The starting design is a 91-residue minibinder set against a bacterial STAS/SEC14 domain-containing protein.

Target sequence: MLGKLLLALYYSLKNNKFVKTENIMPTVQVKSNIELGLDEILNGISQLDTPELEQFLEQVSRLLARRKAQNLSKREAELLVRINQGIEAQKAERYRQLTDKLNEERITPEEHQELLSLIGHIETKDGERLEALIELAGLRRLALNELMGQLGLTPPGDAQN

Starting design: MAEEFEEAFETVKRILAILVKKGDLKAAKRLNKIATREFRRIFQRLIDDSDDDDDNDFAIVVYFGFQPRLKRLFVFAEYEILQKKKKKKKK

The predicted pose of the binder on its target:
Amino acid sequence: MLGKLLLALYYSLKNNKFVKTENIMPTVQVKSNIELGLDEILNGISQLDTPELEQFLEQVSRLLARRKAQNLSKREAELLVRINQGIEAQKAERYRQLTDKLNEERITPEEHQELLSLIGHIETKDGERLEALIELAGLRRLALNELMGQLGLTPPGDAQN
Amino acid sequence: MAEEFEEAFETVKRILAILVKKGDLKAAKRLNKIATREFRRIFQRLIDDSDDDDDNDFAIVVYFGFQPRLKRLFVFAEYEILQKKKKKKKK
């Protein structure tokens, strides 16, 4: 039993093979709810002649290439978001405030413990960012320093401003 | 590679312990700036001296790992010096 999709394709190919360029007809697309298993698709494909099979394979290869490119692009975008997040803005501001209090000799014992805790949080966030940089470097087939140069990043501890 | 950073870190610790004992906050803050520059110079030299991408990537990872350690070291030391100054003023 031929599937409805494969039968429609078969008739389309047979009816259009001899006069291609000058016979432009309106077509009515028939939408049907056809459930095809892989075995049924392979059986239908085996009915194609060699040029038709080569064309089908080329179309499948293009579909696969597009899908792979989309998935890679999505992962790279996710990694770039992670690289740019940094620490929360409120914690970055608090770190600056407490560092200023230490430098101005007015930090309290409680604020000193908070500053140490913020340093620990910064360490955790820097580790997560570094992991994302390493993965992105691998996806782009770059050394980590080359990727950081392309992104305009400098190592931590180099912020003089 | 990591051994150069660790050696520099231990040297900073020894000098800073002396400065804490003396209560010399100005010298401790100067050492903080010097140590920050020295760790950057070690990192840059390791990058410049190597043509192996794996060695460069490892130097980046090690340099990142030492930055919070260095920050904590100086936060502890500067705070300890400040506490010594407050105790002297209450006399």
């Amino acid at each position: 039993m031929l599937g409805k999709l494969l039968l429609a394709l078969y008739y389309s190919l047979k009816n259009n093979k001899f006069v291609k360029t000058e016979n432009i007809m309106p077509t009515v697309q028939v939408k049907s709810n056809i459930e095809l298993g892989l075995d049924e698709i392979l059986n239908g494909i085996s009915q194609l002649d060699t040029p038709e099979l080569e064309q089908f394979l080329e179309q499948v290869s293009r579909l696969l290439a597009r899908r792979k490119a989309q998935n890679l692009s999505k992962r790279e975008a996710e990694l770039l978001v992670r690289i740019n997040q940094g620490i929360e803005a409120q914690k970055a501001e608090r770190y600056r405030q407490l560092t200023d209090k230490l430098n101005e000799e007015r930090i309290t014992p409680e604020e000193h413990q908070e500053l140490l805790s913020l340093i620990g949080h910064i360490e955790t966030k820097d580790g997560e960012r570094l992991e994302a940089l390493i993965e992105l470097a691998g996806l782009r087939r770059l050394a980590l320093n080359e990727l950081m140069g392309q992104l305009g990043l400098t190592p931590p501890g180099d912020a003089q401003n | 590679m990591a051994e150069e950073f660790e050696e520099a870190f231990e040297t900073v610790k020894r000098i800073l312990a002396i400065l804490v004992k003396k209560g010399d906050l100005k010298a401790a803050k100067r050492l903080n700036k010097i140590a920050t520059r020295e760790f950057r110079r070690i990192f840059q030299r390791l990058i410049d001296d190597s043509d192996d991408d794996d060695d460069n990537d490892f130097a980046i990872v090690v340099y990142f790992g030492f930055q919070p350690r260095l920050k904590r070291l100086f936060v502890f030391a500067e705070y300890e010096i400040l506490q010594k100054k407050k105790k002297k003023k209450k006399k």

The binder's third helix supplies most of the interface. Near its start, D57, I60, V61, Y63, F64 and Q67 cover a target patch formed by L130, L144, N145, M148, P155 and P156. Midway, R72 forms a salt bridge with target E123. Further along, V75, F76, E78 and Y79 lie against target L102, I107, P109, H112, L115, L116 and I119, and L82 and K85 reach target E105. The second helix adds contacts through L25, K29, R40 and F43. All structures and binding effects here are computed rather than measured, with each variant judged by a model's score for the interface. Each is built on and compared with the incumbent, the best design so far.

I60A is inferior to the starting design by the score. The binder's isoleucine rests against target L144, N145 and M148, and with alanine the model finds no reliable placement for the binder. The methyl group is probably too small to fill this largely nonpolar spot.

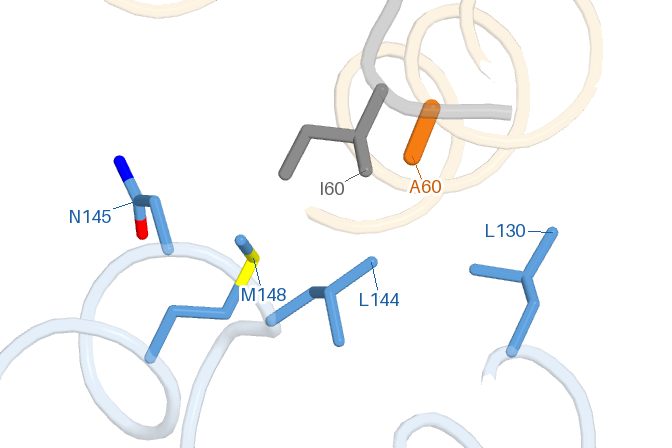
Close-up of I60A near target L130, L144, N145 and M148, with the old side chain gray, the new one orange and target residues blue. Only one of the repeated predictions is pictured each time, with dashes for its possible hydrogen bonds; only those that persist from model to model count as bonds in the text.

R72A+Y79V comes out behind in the prediction, and its binding mode is uncertain. Alanine cannot make the salt bridge from R72 to target E123 and offers little surface to I119. Valine lacks the ring that Y79 lays against target I107, P109 and H112. Either loss could be responsible.

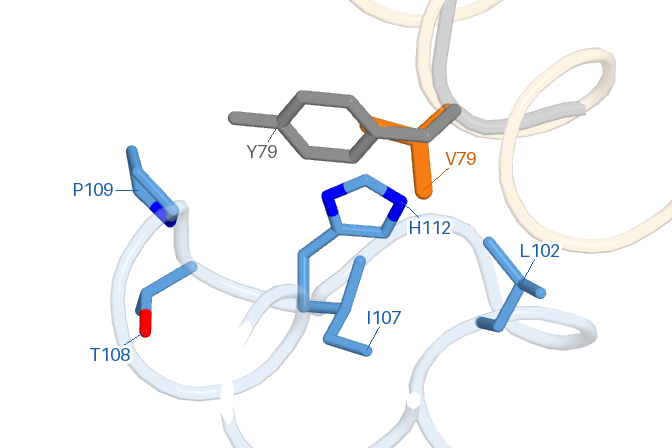
Y79V, overlaid on the earlier design's pose, with target I107, P109 and H112.

L25F+K86R is predicted to weaken binding. In the incumbent, L25 lies against target E105, while K86 only grazes I107. The variant has no dependable modelled pose, and these peripheral contacts do not explain the decline.

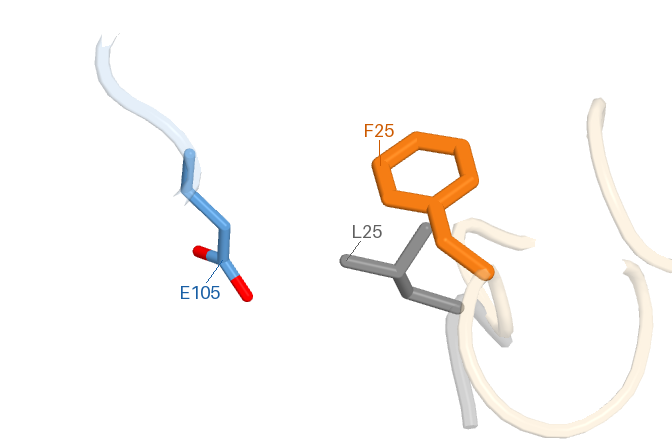
L25F, overlaid on the earlier design's pose, with target E105.

E78A is far superior by the score and becomes the incumbent. Both glutamate and alanine touch target L102, so the likely benefit is the removal of a charged group that is costly to shield from water beside a leucine. Elsewhere, binder K71 gains contact with target Y95 and K85 fits more closely against E105. R40 loses its packing on target D158, and V75 its backbone hydrogen bond to H112.

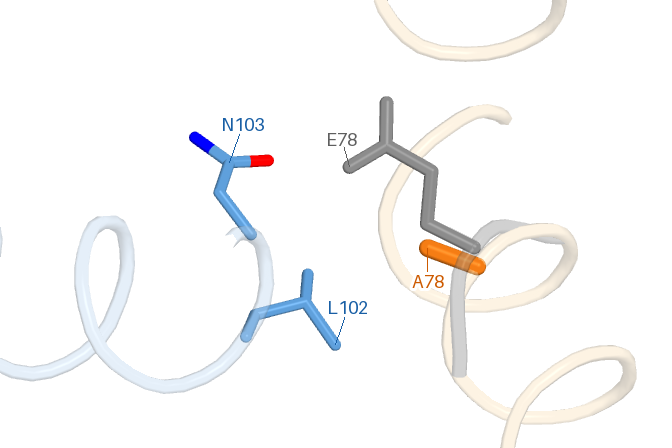
E78A beside target L102 and N103.

R40H+L82R falls far behind the new incumbent in the prediction. R40 lies against target P155 and pairs with D158, whereas the shorter, mostly neutral histidine holds no lasting contact. R82 keeps the leucine's contact with target E105 and adds a hydrogen bond to its backbone. The lost salt bridge is a plausible cause, though the two changes cannot be separated.

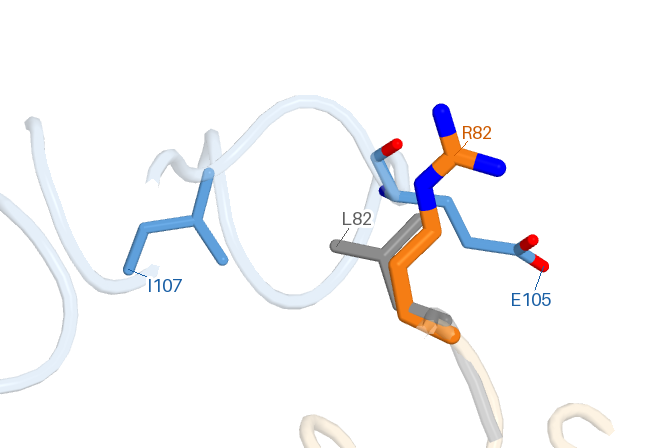
L82R beside target E105 and I107.

I60T+K85Q scores about level with the incumbent, which stays. Threonine, branched like isoleucine, still touches target L144 and now hydrogen bonds to N145, while binder F64 picks up contact with M148. Glutamine gives up the salt bridge from K85 to target E105. Either both changes are tolerated or their effects offset.

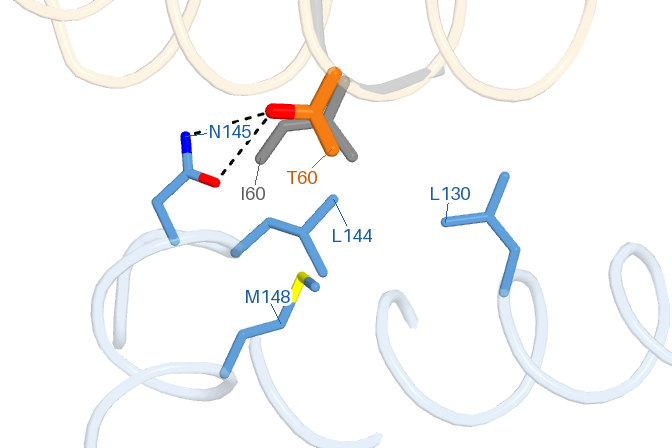
I60T among target L130, L144, N145 and M148.

With I47K+Q67N, predicted binding is much weaker, and the model cannot place the binder with confidence. I47 only brushes target N145, whereas Q67 rests on P156. The shorter asparagine may fail to reach the proline, or lysine may disturb the binder's own packing by replacing a hydrophobic residue.

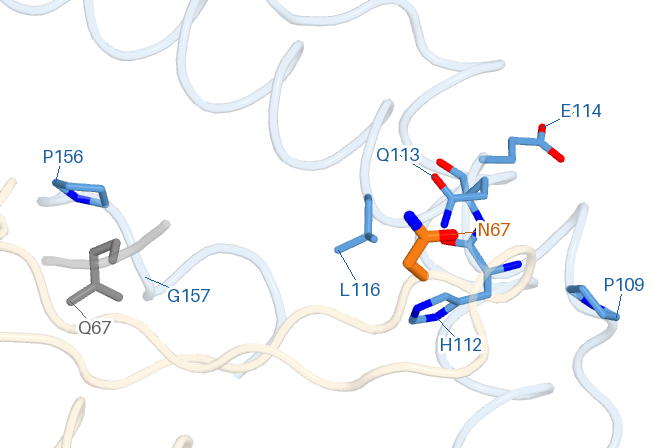
Q67N, overlaid on the earlier design's pose, with target residues including H112, L116, P156 and G157.

F74W+L82V is markedly inferior by the score and yields no trustworthy pose. F74 sits at the fringe of target L102 and N103, and L82 lies against E105. Tryptophan adds bulk and valine has less reach and favors helices less, but the contacts do not show which matters.

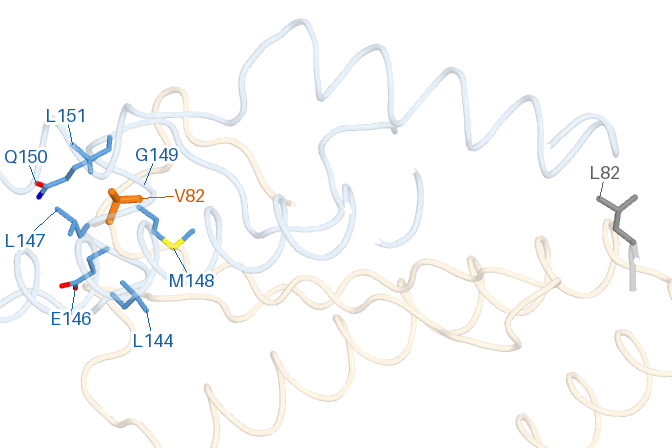
L82V, overlaid on the earlier design's pose, with target residues including L144, E146 and M148.

L82R+K85R comes out behind in the prediction. R82 spreads over target E105, R106 and I107 and hydrogen bonds to the backbones of E105 and I107. R85 preserves the salt bridge to E105, while binder K71 loses target Y95. The added contacts bring no gain, perhaps because R82 puts a positive charge next to target R106. Both variants containing R82 trail, although neither tests it alone.

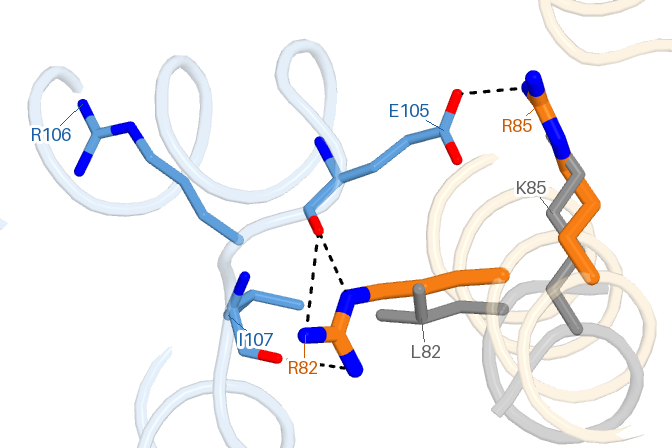
L82R+K85R beside target E105, R106 and I107.

Q67H is predicted to weaken binding sharply. It replaces the flexible glutamine lying on target P156 with a rigid ring, and no convincing pose remains. Taken with the earlier variant containing asparagine, this single change suggests that the site depends on glutamine's length and shape.

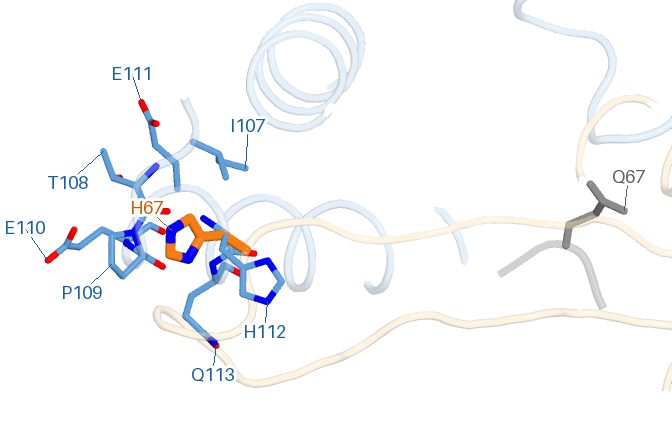
Q67H, overlaid on the earlier design's pose, with target residues including I107, P109 and H112.

L25F+A78M is superior by the score, and both changes are carried forward. F25 touches target N103 as well as E105. M78 keeps the contact with L102 and offers a longer nonpolar side chain, consistent with a preference for no charge there. Binder V61, Y63 and K85 lose packing on target L130, P156 and E105, respectively. L25F also appeared in a variant that fell behind, so its effect may depend on context, or methionine may supply the gain.

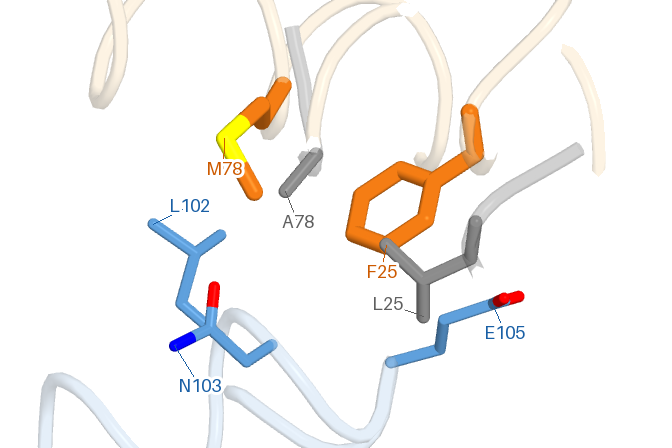
L25F+A78M beside target L102, N103 and E105.

N56K+L82T is predicted to strengthen binding further and takes over as the incumbent. Lysine reaches target N145, which the asparagine hardly met, and its charge may suit the vicinity of target E146. Threonine stays against target E105 and adds a hydrogen bond, which neither leucine nor valine has a side-chain group to make. Binder V61 regains target L130, and Y63 and Q67 engage P156, while K29 loses its hydrogen bond to the backbone of N103. Neither change can be credited alone.

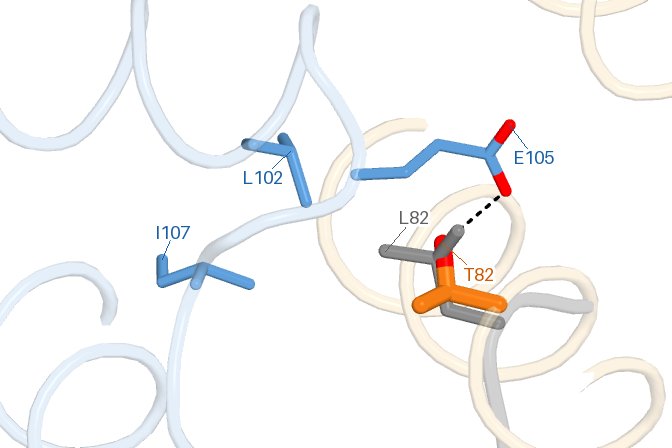
L82T beside target L102, E105 and I107.

K29H leaves the score essentially unchanged and is not kept. Histidine rests on target N103 as lysine does, suggesting that this contact does not need a full positive charge.

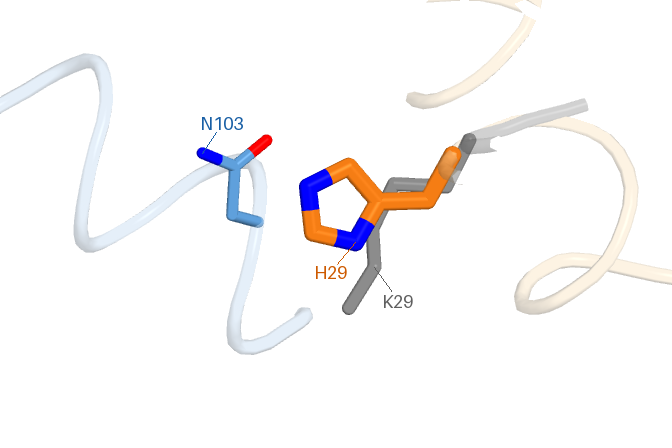
K29H beside target N103.

Y79F also comes out about even, so tyrosine stays. Phenylalanine retains target I107, P109 and H112 and adds T108. Binder V75 recovers its backbone hydrogen bond to H112, while K71 loses target Y95. The ring appears to do the work here, with the hydroxyl dispensable.

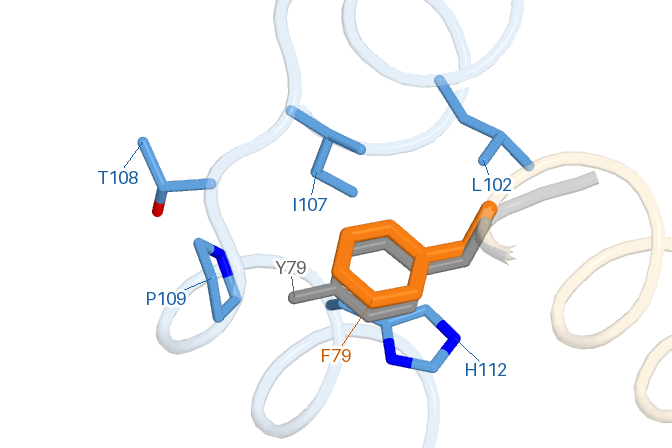
Y79F among target I107, T108, P109 and H112.

D57V makes little difference to predicted binding and is not adopted. The aspartate touches target A143 and L144 and hydrogen bonds to the backbones of L144 and N145 and to the N145 side chain. Valine instead makes nonpolar contact with target I134 and L144, which seems to compensate for the lost hydrogen bonds.

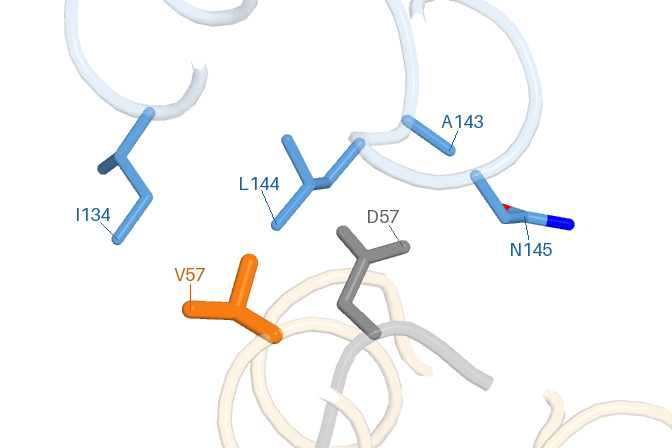
D57V near target I134, A143, L144 and N145.

K29T+I60R is far inferior by the score. T29 no longer holds target N103. R60 leaves the L144, N145 and M148 site to lie on target P155 and form a salt bridge with D158. The binder shifts, with F43 and Y63 moving from P155 to G157 and Y63 losing its hydrogen bond to P156. A long, charged side chain probably fits poorly where isoleucine sat, although K29T may contribute.

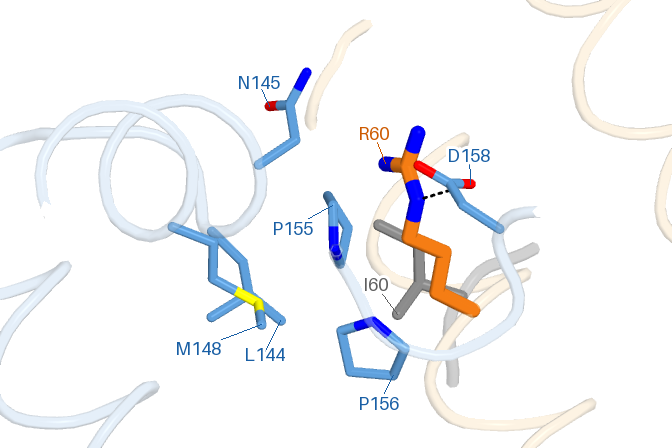
I60R with target L144, N145, M148, P155 and D158.

P68N comes out behind in the prediction. Asparagine touches target E123 just as proline does, but binder Q67 loses target P156 and K71 loses Y95, while V75 gains a backbone hydrogen bond to H112. Proline tends to bend a helix, and that bend may help the third helix meet both target patches.

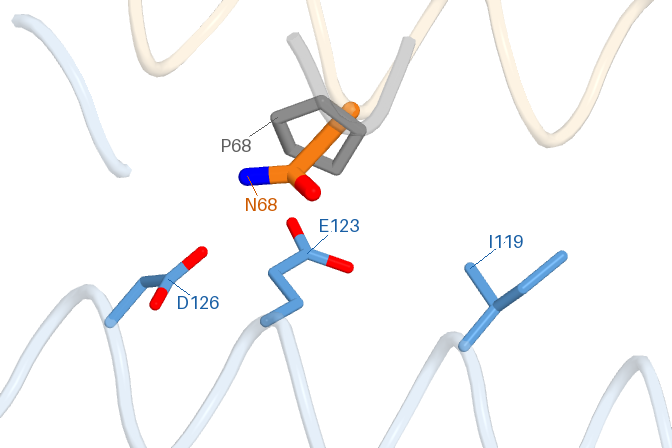
P68N near target I119, E123 and D126.

The best design overall is the one reached with N56K+L82T. It differs from the start by L25F+N56K+E78M+L82T, is far superior to it by the score, and has a confidently predicted interface.

Final design: MAEEFEEAFETVKRILAILVKKGDFKAAKRLNKIATREFRRIFQRLIDDSDDDDDKDFAIVVYFGFQPRLKRLFVFAMYEITQKKKKKKKK

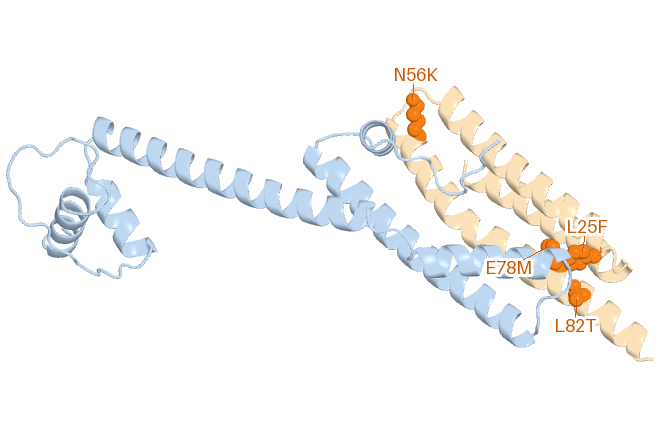
The whole final complex, with the target pale blue, the binder pale orange and the side chains that differ from the start as orange spheres.

The predictions favor a long helix that covers both largely nonpolar patches on this target. At the patch around target L130, L144, M148 and P156, they favor a medium, branched side chain at binder position 60 and glutamine at 67, with V61, Y63 and F64 completing the contact. Position 57 accepts either aspartate's hydrogen bonds or valine's packing. In the middle, proline is preferred to asparagine at 68, and the best design retains the salt bridge from R72 to target E123.

At the other patch, the clearest preference is for an uncharged, nonpolar residue at binder position 78, against target L102. V75 and F76 cover the neighboring leucines, and either tyrosine or phenylalanine serves at 79, against target I107, P109 and H112. At the edges, F25, K56 and T82 belong to favorable pairs of changes, with their separate contributions unresolved.

The predictions argue against glutamate at 78, alanine at 60 and histidine at 67. On the weaker evidence of paired changes, they also disfavor arginine at 60 or 82, asparagine at 67, and giving up R40, R72 or the ring at 79.